The target is Prp, a ribosomal processing cysteine protease from Helcococcus. The binder is a 125-residue nanobody that sits against a largely helical patch of its surface.

Target sequence: MIKVKIKKRKDYITGFEMSGHAEFDKFGKDIVCAAASMLAYNTIDTFTDLLKLKDYIKYSVKDNLINFELEPEIQEINMHDSQLILKKFELGMKSLVAQYGDYVKIYYTEV

Starting nanobody: QVQLVESGGGSVQAGGSLRLSCAASGYPVSDLTLGWFRQAPGKEREGVAALIGKYGAPYYADSVKGRFTVSLDNAKNTVYLQMNSLKPEDTALYYCAAVPFTIPFALEEEAYDYWGQGTQVTVSA

The site includes the target's helical residues Ala34, Met38, Tyr41, Ile44, Asp45, Thr48 and Asp49, with Tyr59 and Val61 on a neighbouring strand. Numbering is sequential along each chain and follows no antibody scheme. Every structure here is predicted, and every verdict on binding is computed from those structures rather than measured. Each mutant is made from the baseline, meaning the best design so far, and compared with it.

Tyr59 in the binder's CDR2 only grazes target Tyr41. True or false: the Y59L mutant and the baseline bind about equally?

Prediction: False; the mutant binds worse. It has no reliable pose, so the leucine's contacts are unknown. So faint an original contact hardly explains the loss, though the aromatic ring may help support the binder's own loops.

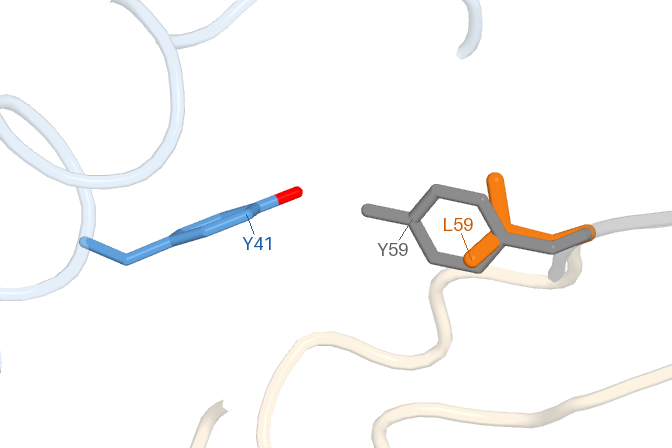
Y59L near target Tyr41, overlaid on the earlier pose, with the old side chain gray, the new one orange and target residues blue. The close-ups each come from a single predicted structure, whose polar contacts are dashed; only those that persist from model to model count as bonds in the text.

Binder Tyr55 in CDR2 lies against target Tyr41, Ile44, Asp45, Tyr59 and Val61 and hydrogen-bonds to Asp45. Binder Glu108 in CDR3 forms a salt bridge with target Lys29. Does Y55D with E108K help or hurt?

Prediction: It hurts badly, and the binder cannot be placed with confidence. Both mutations could bring like charges together, and one also removes a well-packed ring, so either could be responsible.

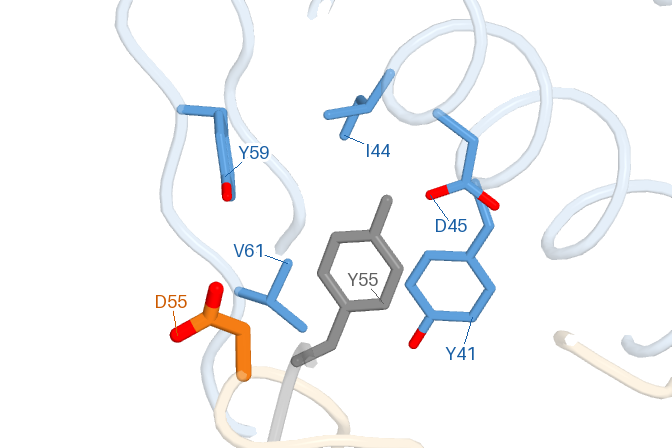
Y55D overlaid on the earlier pose, with target Tyr41, Ile44, Asp45, Tyr59 and Val61.

Binder Phe105 in CDR3 rests on target Lys29, Ile31 and Ala34. Does F105W make the nanobody a weaker binder?

Prediction: No, binding is about unchanged, and the baseline stays. Tryptophan keeps only the Ala34 contact, which suggests that the other two contribute little.

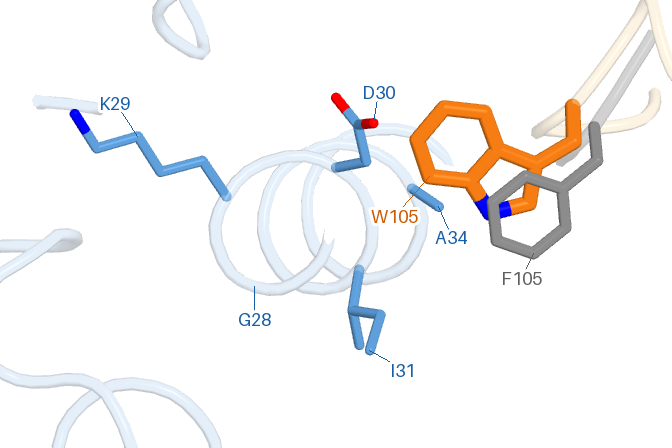
F105W with target Gly28, Lys29, Asp30, Ile31 and Ala34.

How would you describe the impact of F105R, which replaces that same ring with a flexible, positively charged side chain?

Prediction: Positive, most likely, and F105R joins the baseline. Arg105 lies against target Cys33 and Ala34. Binder Pro104 gains contacts with target Ser37 and Tyr41, while binder Glu108 loses its salt bridge to Lys29. The benefit may come from CDR3 settling differently on the helix more than from arginine itself.

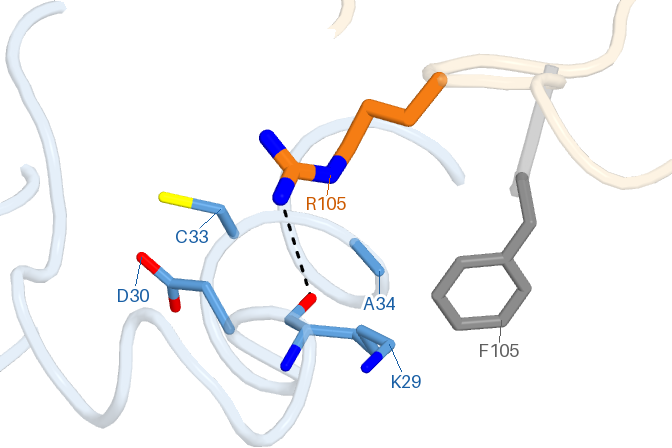
F105R with target Lys29, Asp30, Cys33 and Ala34, the old binder overlaid on the new pose.

In CDR3, Phe101 has no lasting contact with the target, while Pro104 touches target Ser37, Met38 and Tyr41. Is F101Y with P104T expected to enhance or reduce affinity?

Prediction: It is expected to enhance it, and both mutations are carried forward. Thr104 keeps proline's contacts, adds packing against target Ala34 and hydrogen-bonds to that residue's backbone. Tyr101 still makes no steady contact. Threonine can donate hydrogen bonds where proline cannot, a plausible source of the gain, although the two mutations are not separated.

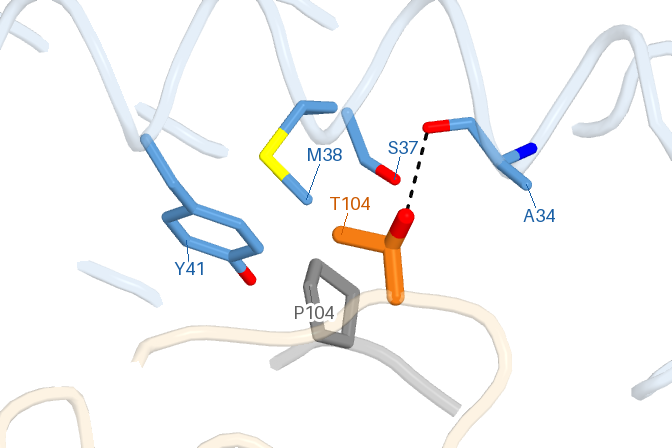
P104T with target Ala34, Ser37, Met38 and Tyr41.

Binder Tyr55 still spans the target's helix and strand, and now hydrogen-bonds to both the side chain and backbone of Asp45. Should Y55Q go into an affinity-maturation round?

Prediction: No; it seems to undermine binding severely, leaving no dependable pose. Glutamine can form hydrogen bonds but lacks a broad aromatic face, so polarity alone is probably not enough here.

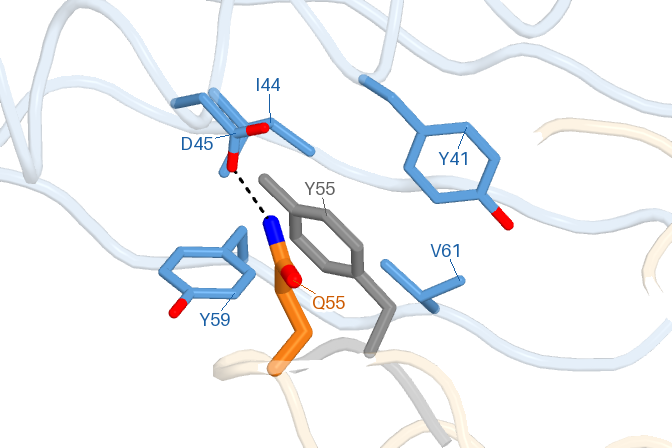
Y55Q with target Tyr41, Ile44, Asp45, Tyr59 and Val61.

In CDR3, Ile103 just brushes target Met38, and Glu108 just brushes target Gly28. True or false: a mutant with I103T and E108F binds about as well as the baseline?

Prediction: False; it binds far worse, and its placement is uncertain. Such light contacts do not account for so large a drop, and this pair alone cannot show which mutation causes it.

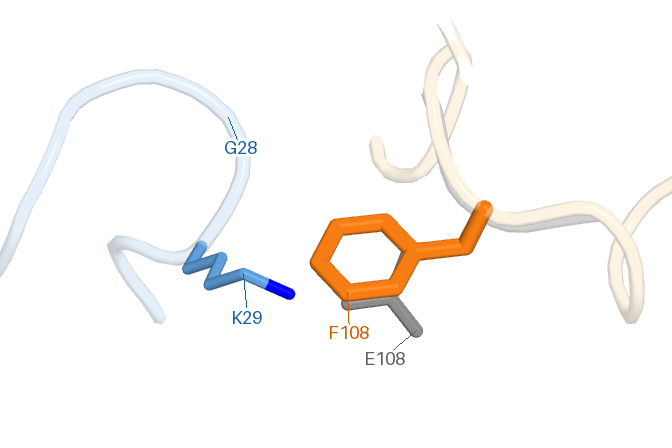
E108F overlaid on the earlier pose, with target Gly28 and Lys29.

Binder Thr104 nestles among target Ala34, Ser37, Met38 and Tyr41, bonded to the Ala34 backbone. Does T104F help or hurt?

Prediction: It hurts greatly, and no convincing pose emerges. Phenylalanine has no hydroxyl to offer, and its ring is probably too large for a position so close to the helix.

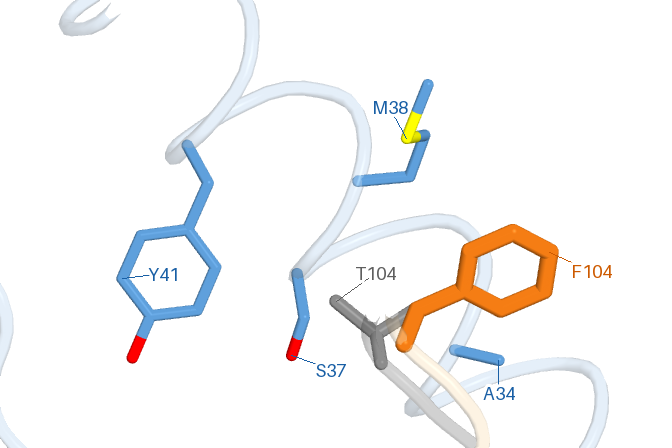
T104F with target Ala34, Ser37, Met38 and Tyr41.

In CDR2, Ile52 leans on target Tyr41, which is also part of the patch covered by binder Tyr55. Do I52P and Y55I together make a weaker binder?

Prediction: Yes, far weaker, with no trustworthy pose. Proline may distort the loop, while isoleucine supplies neither tyrosine's flat ring nor its hydroxyl. Their shares of the loss are unknown.

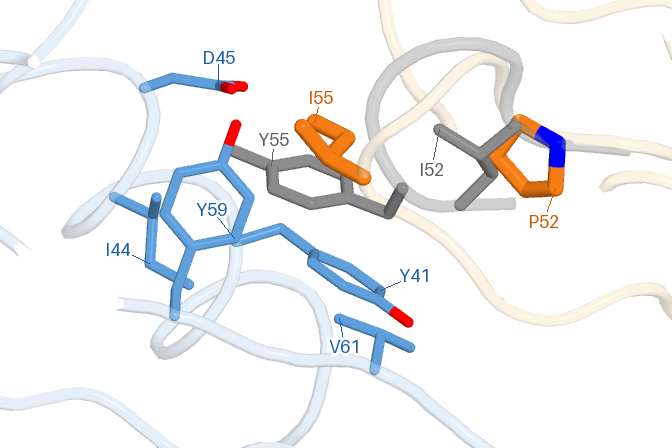
Y55I and I52P overlaid on the earlier pose, with target Tyr41, Ile44, Asp45, Tyr59 and Val61.

Binder Lys54 in CDR2 forms salt bridges with target Asp45 and Asp49, and both touches and hydrogen-bonds to Thr48. Binder Thr104 holds the target's Ala34 backbone. What is the impact of K54R with T104P?

Prediction: Strongly negative, most likely. Arg54 keeps both salt bridges but loses Thr48. Pro104 touches only Ala34 and Met38, without the hydrogen bond. Each loop gives up a polar contact, and either loss could matter.

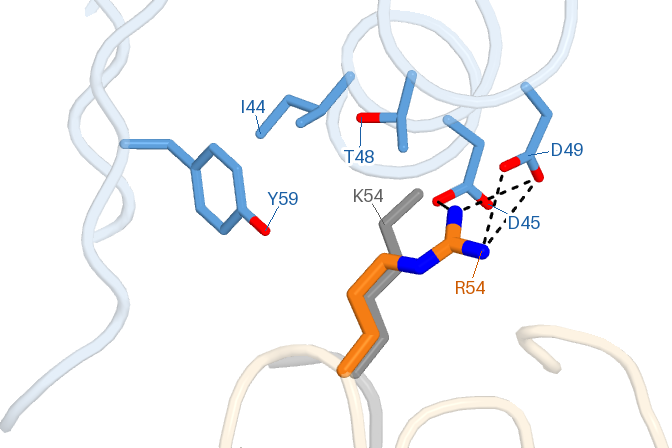
K54R with target Ile44, Asp45, Thr48, Asp49 and Tyr59.

Binder Ile103 makes only glancing contact with target Met38. Is I103T on its own expected to be affinity-enhancing or affinity-reducing?

Prediction: It is expected to be sharply reducing, and the pose is unresolved. This mutation would therefore suffice to explain the earlier loss alongside E108F. The contacts do not say why; perhaps the hydrophobic isoleucine holds CDR3 in shape for its neighbours.

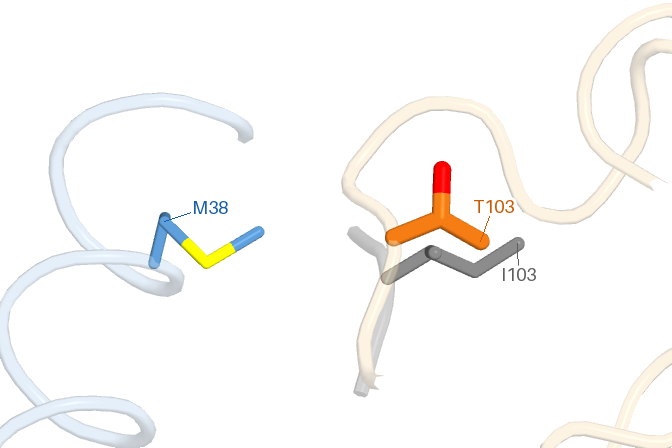
I103T overlaid on the earlier pose, with target Met38.

Binder Ile52 and Thr102 both press on target Tyr41, and Thr102, in CDR3, also hydrogen-bonds to target Asp45. Should I52R with T102P go into affinity maturation?

Prediction: No; the pair seems to weaken binding greatly, and the binder finds no clear position. Arginine puts a long, charged side chain at a hydrophobic contact, and proline removes a hydroxyl and restricts the backbone. Either might disrupt the packing around Tyr41.

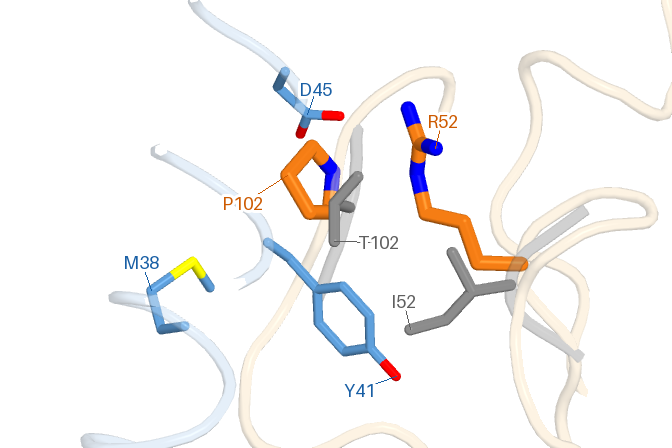
T102P and I52R overlaid on the earlier pose, with target Met38, Tyr41 and Asp45.

Binder Tyr55 and Thr102 each touch target Tyr41 and hydrogen-bond to target Asp45. True or false: Y55K with T102Q leaves binding about the same?

Prediction: False; the mutant binds far worse and cannot be reliably positioned. A positive charge near Asp45 might look suitable, but lysine probably cannot replace the ring's packing, and glutamine may be too long to reproduce threonine's bond.

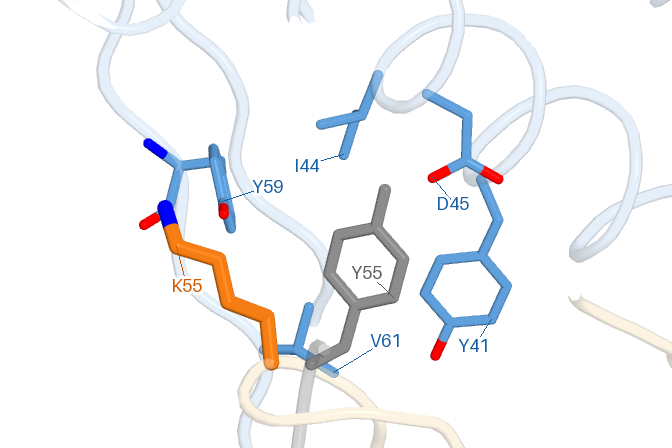
Y55K with target Tyr41, Ile44, Asp45, Tyr59 and Val61.

T104L puts a hydrophobic side chain smaller than phenylalanine where the binder's threonine meets target Ala34, Ser37, Met38 and Tyr41. Does it help or hurt?

Prediction: It hurts severely, again without a credible pose. Leucine and phenylalanine are both larger than threonine and lack its hydroxyl, so the cause could be crowding, the missing hydrogen bond or both.

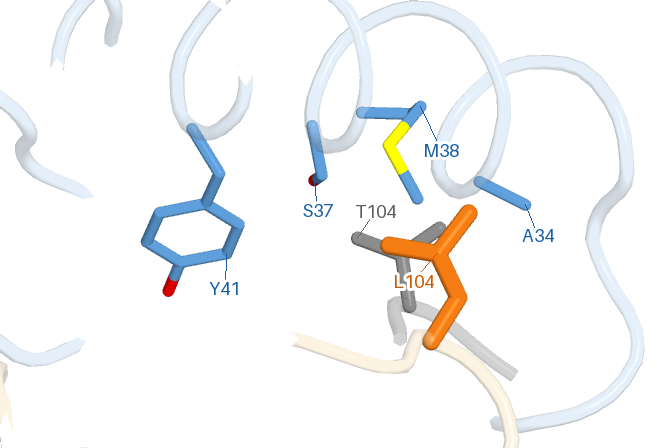
T104L with target Ala34, Ser37, Met38 and Tyr41.

In the baseline, binder Arg105 rests on target Ala34, and binder Glu108 scarcely reaches target Gly28. Do R105F and E108F together weaken binding?

Prediction: No, they strengthen it, and both enter the baseline. The restored Phe105 only skims Ala34, and Phe108 has no persistent target contact, so the contacts do not explain the gain. Arginine's earlier advantage may depend on the surrounding loop, which now differs at positions 101, 104 and 108.

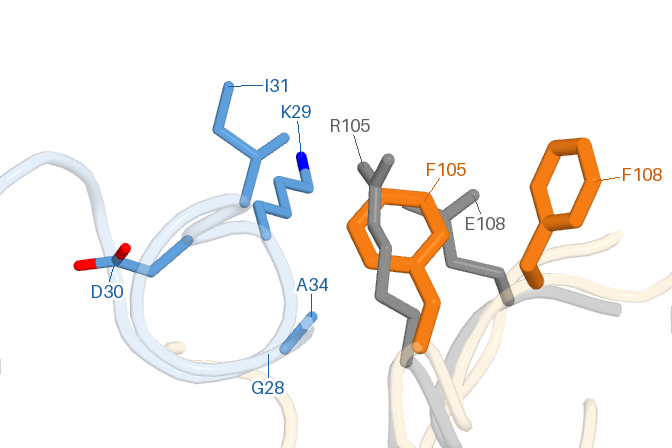
R105F and E108F with target Gly28, Lys29, Asp30, Ile31 and Ala34.

Binder Thr104 packs against the helix and bonds to target Ala34, whereas Ala106, also in CDR3, has no steady target contact. How would you describe the impact of T104P with A106L?

Prediction: Very negative, most likely, so the baseline stands. Pro104 loses the hydrogen bond and the contacts with target Ser37 and Tyr41, and Leu106 finds no lasting partner. Binder Ala57 now meets target Val61 and binder Phe105 meets target Gly28 and Asp30, but binder Tyr55 stops packing against Asp45. Both mutants that restore Pro104 fare poorly, which points to that change, though neither isolates it.

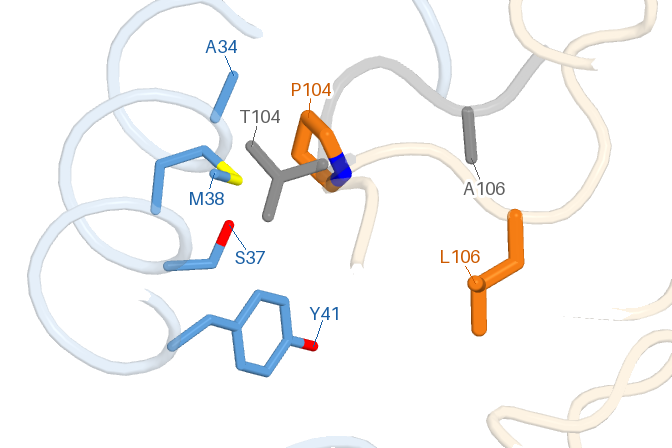
T104P and A106L with target Ala34, Ser37, Met38 and Tyr41.

Which design is best overall? It is the one produced by R105F with E108F. It differs from the start by F101Y, P104T and E108F, has a confidently modelled interface and is predicted to bind far better than the starting nanobody.

Final nanobody: QVQLVESGGGSVQAGGSLRLSCAASGYPVSDLTLGWFRQAPGKEREGVAALIGKYGAPYYADSVKGRFTVSLDNAKNTVYLQMNSLKPEDTALYYCAAVPYTITFALFEEAYDYWGQGTQVTVSA

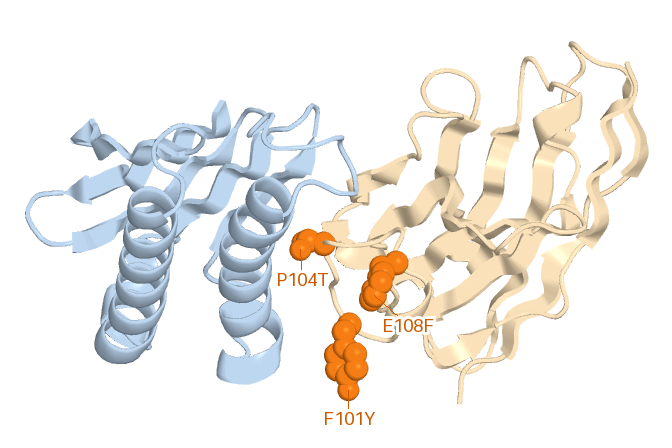
The whole final complex, with the target pale blue, the binder pale orange and side chains that differ from the start as orange spheres.

What does this target want from a binder? The predictions favor two loops converging on target Tyr41 and Asp45. In CDR2, that means hydrophobic Ile52 against Tyr41, positive Lys54 reaching Asp45, Thr48 and Asp49, and aromatic Tyr55 covering helix and strand while bonding to Asp45. In CDR3, it means small hydroxyl-bearing side chains: Thr102 for Asp45 and Thr104 for the Ala34 backbone. Single mutations support the choices at binder positions 55 and 104, whereas 52, 54 and 102 change only in pairs.

The predictions also favor keeping binder Tyr59 and Ile103 despite their faint contacts. Positions 105 and 108 allow more freedom, and the salt bridge to target Lys29 appears dispensable. The changes they disfavor are removing the ring at 55, adding bulk at 104, putting threonine at 103 and, less certainly, placing proline at 52, 102 or 104.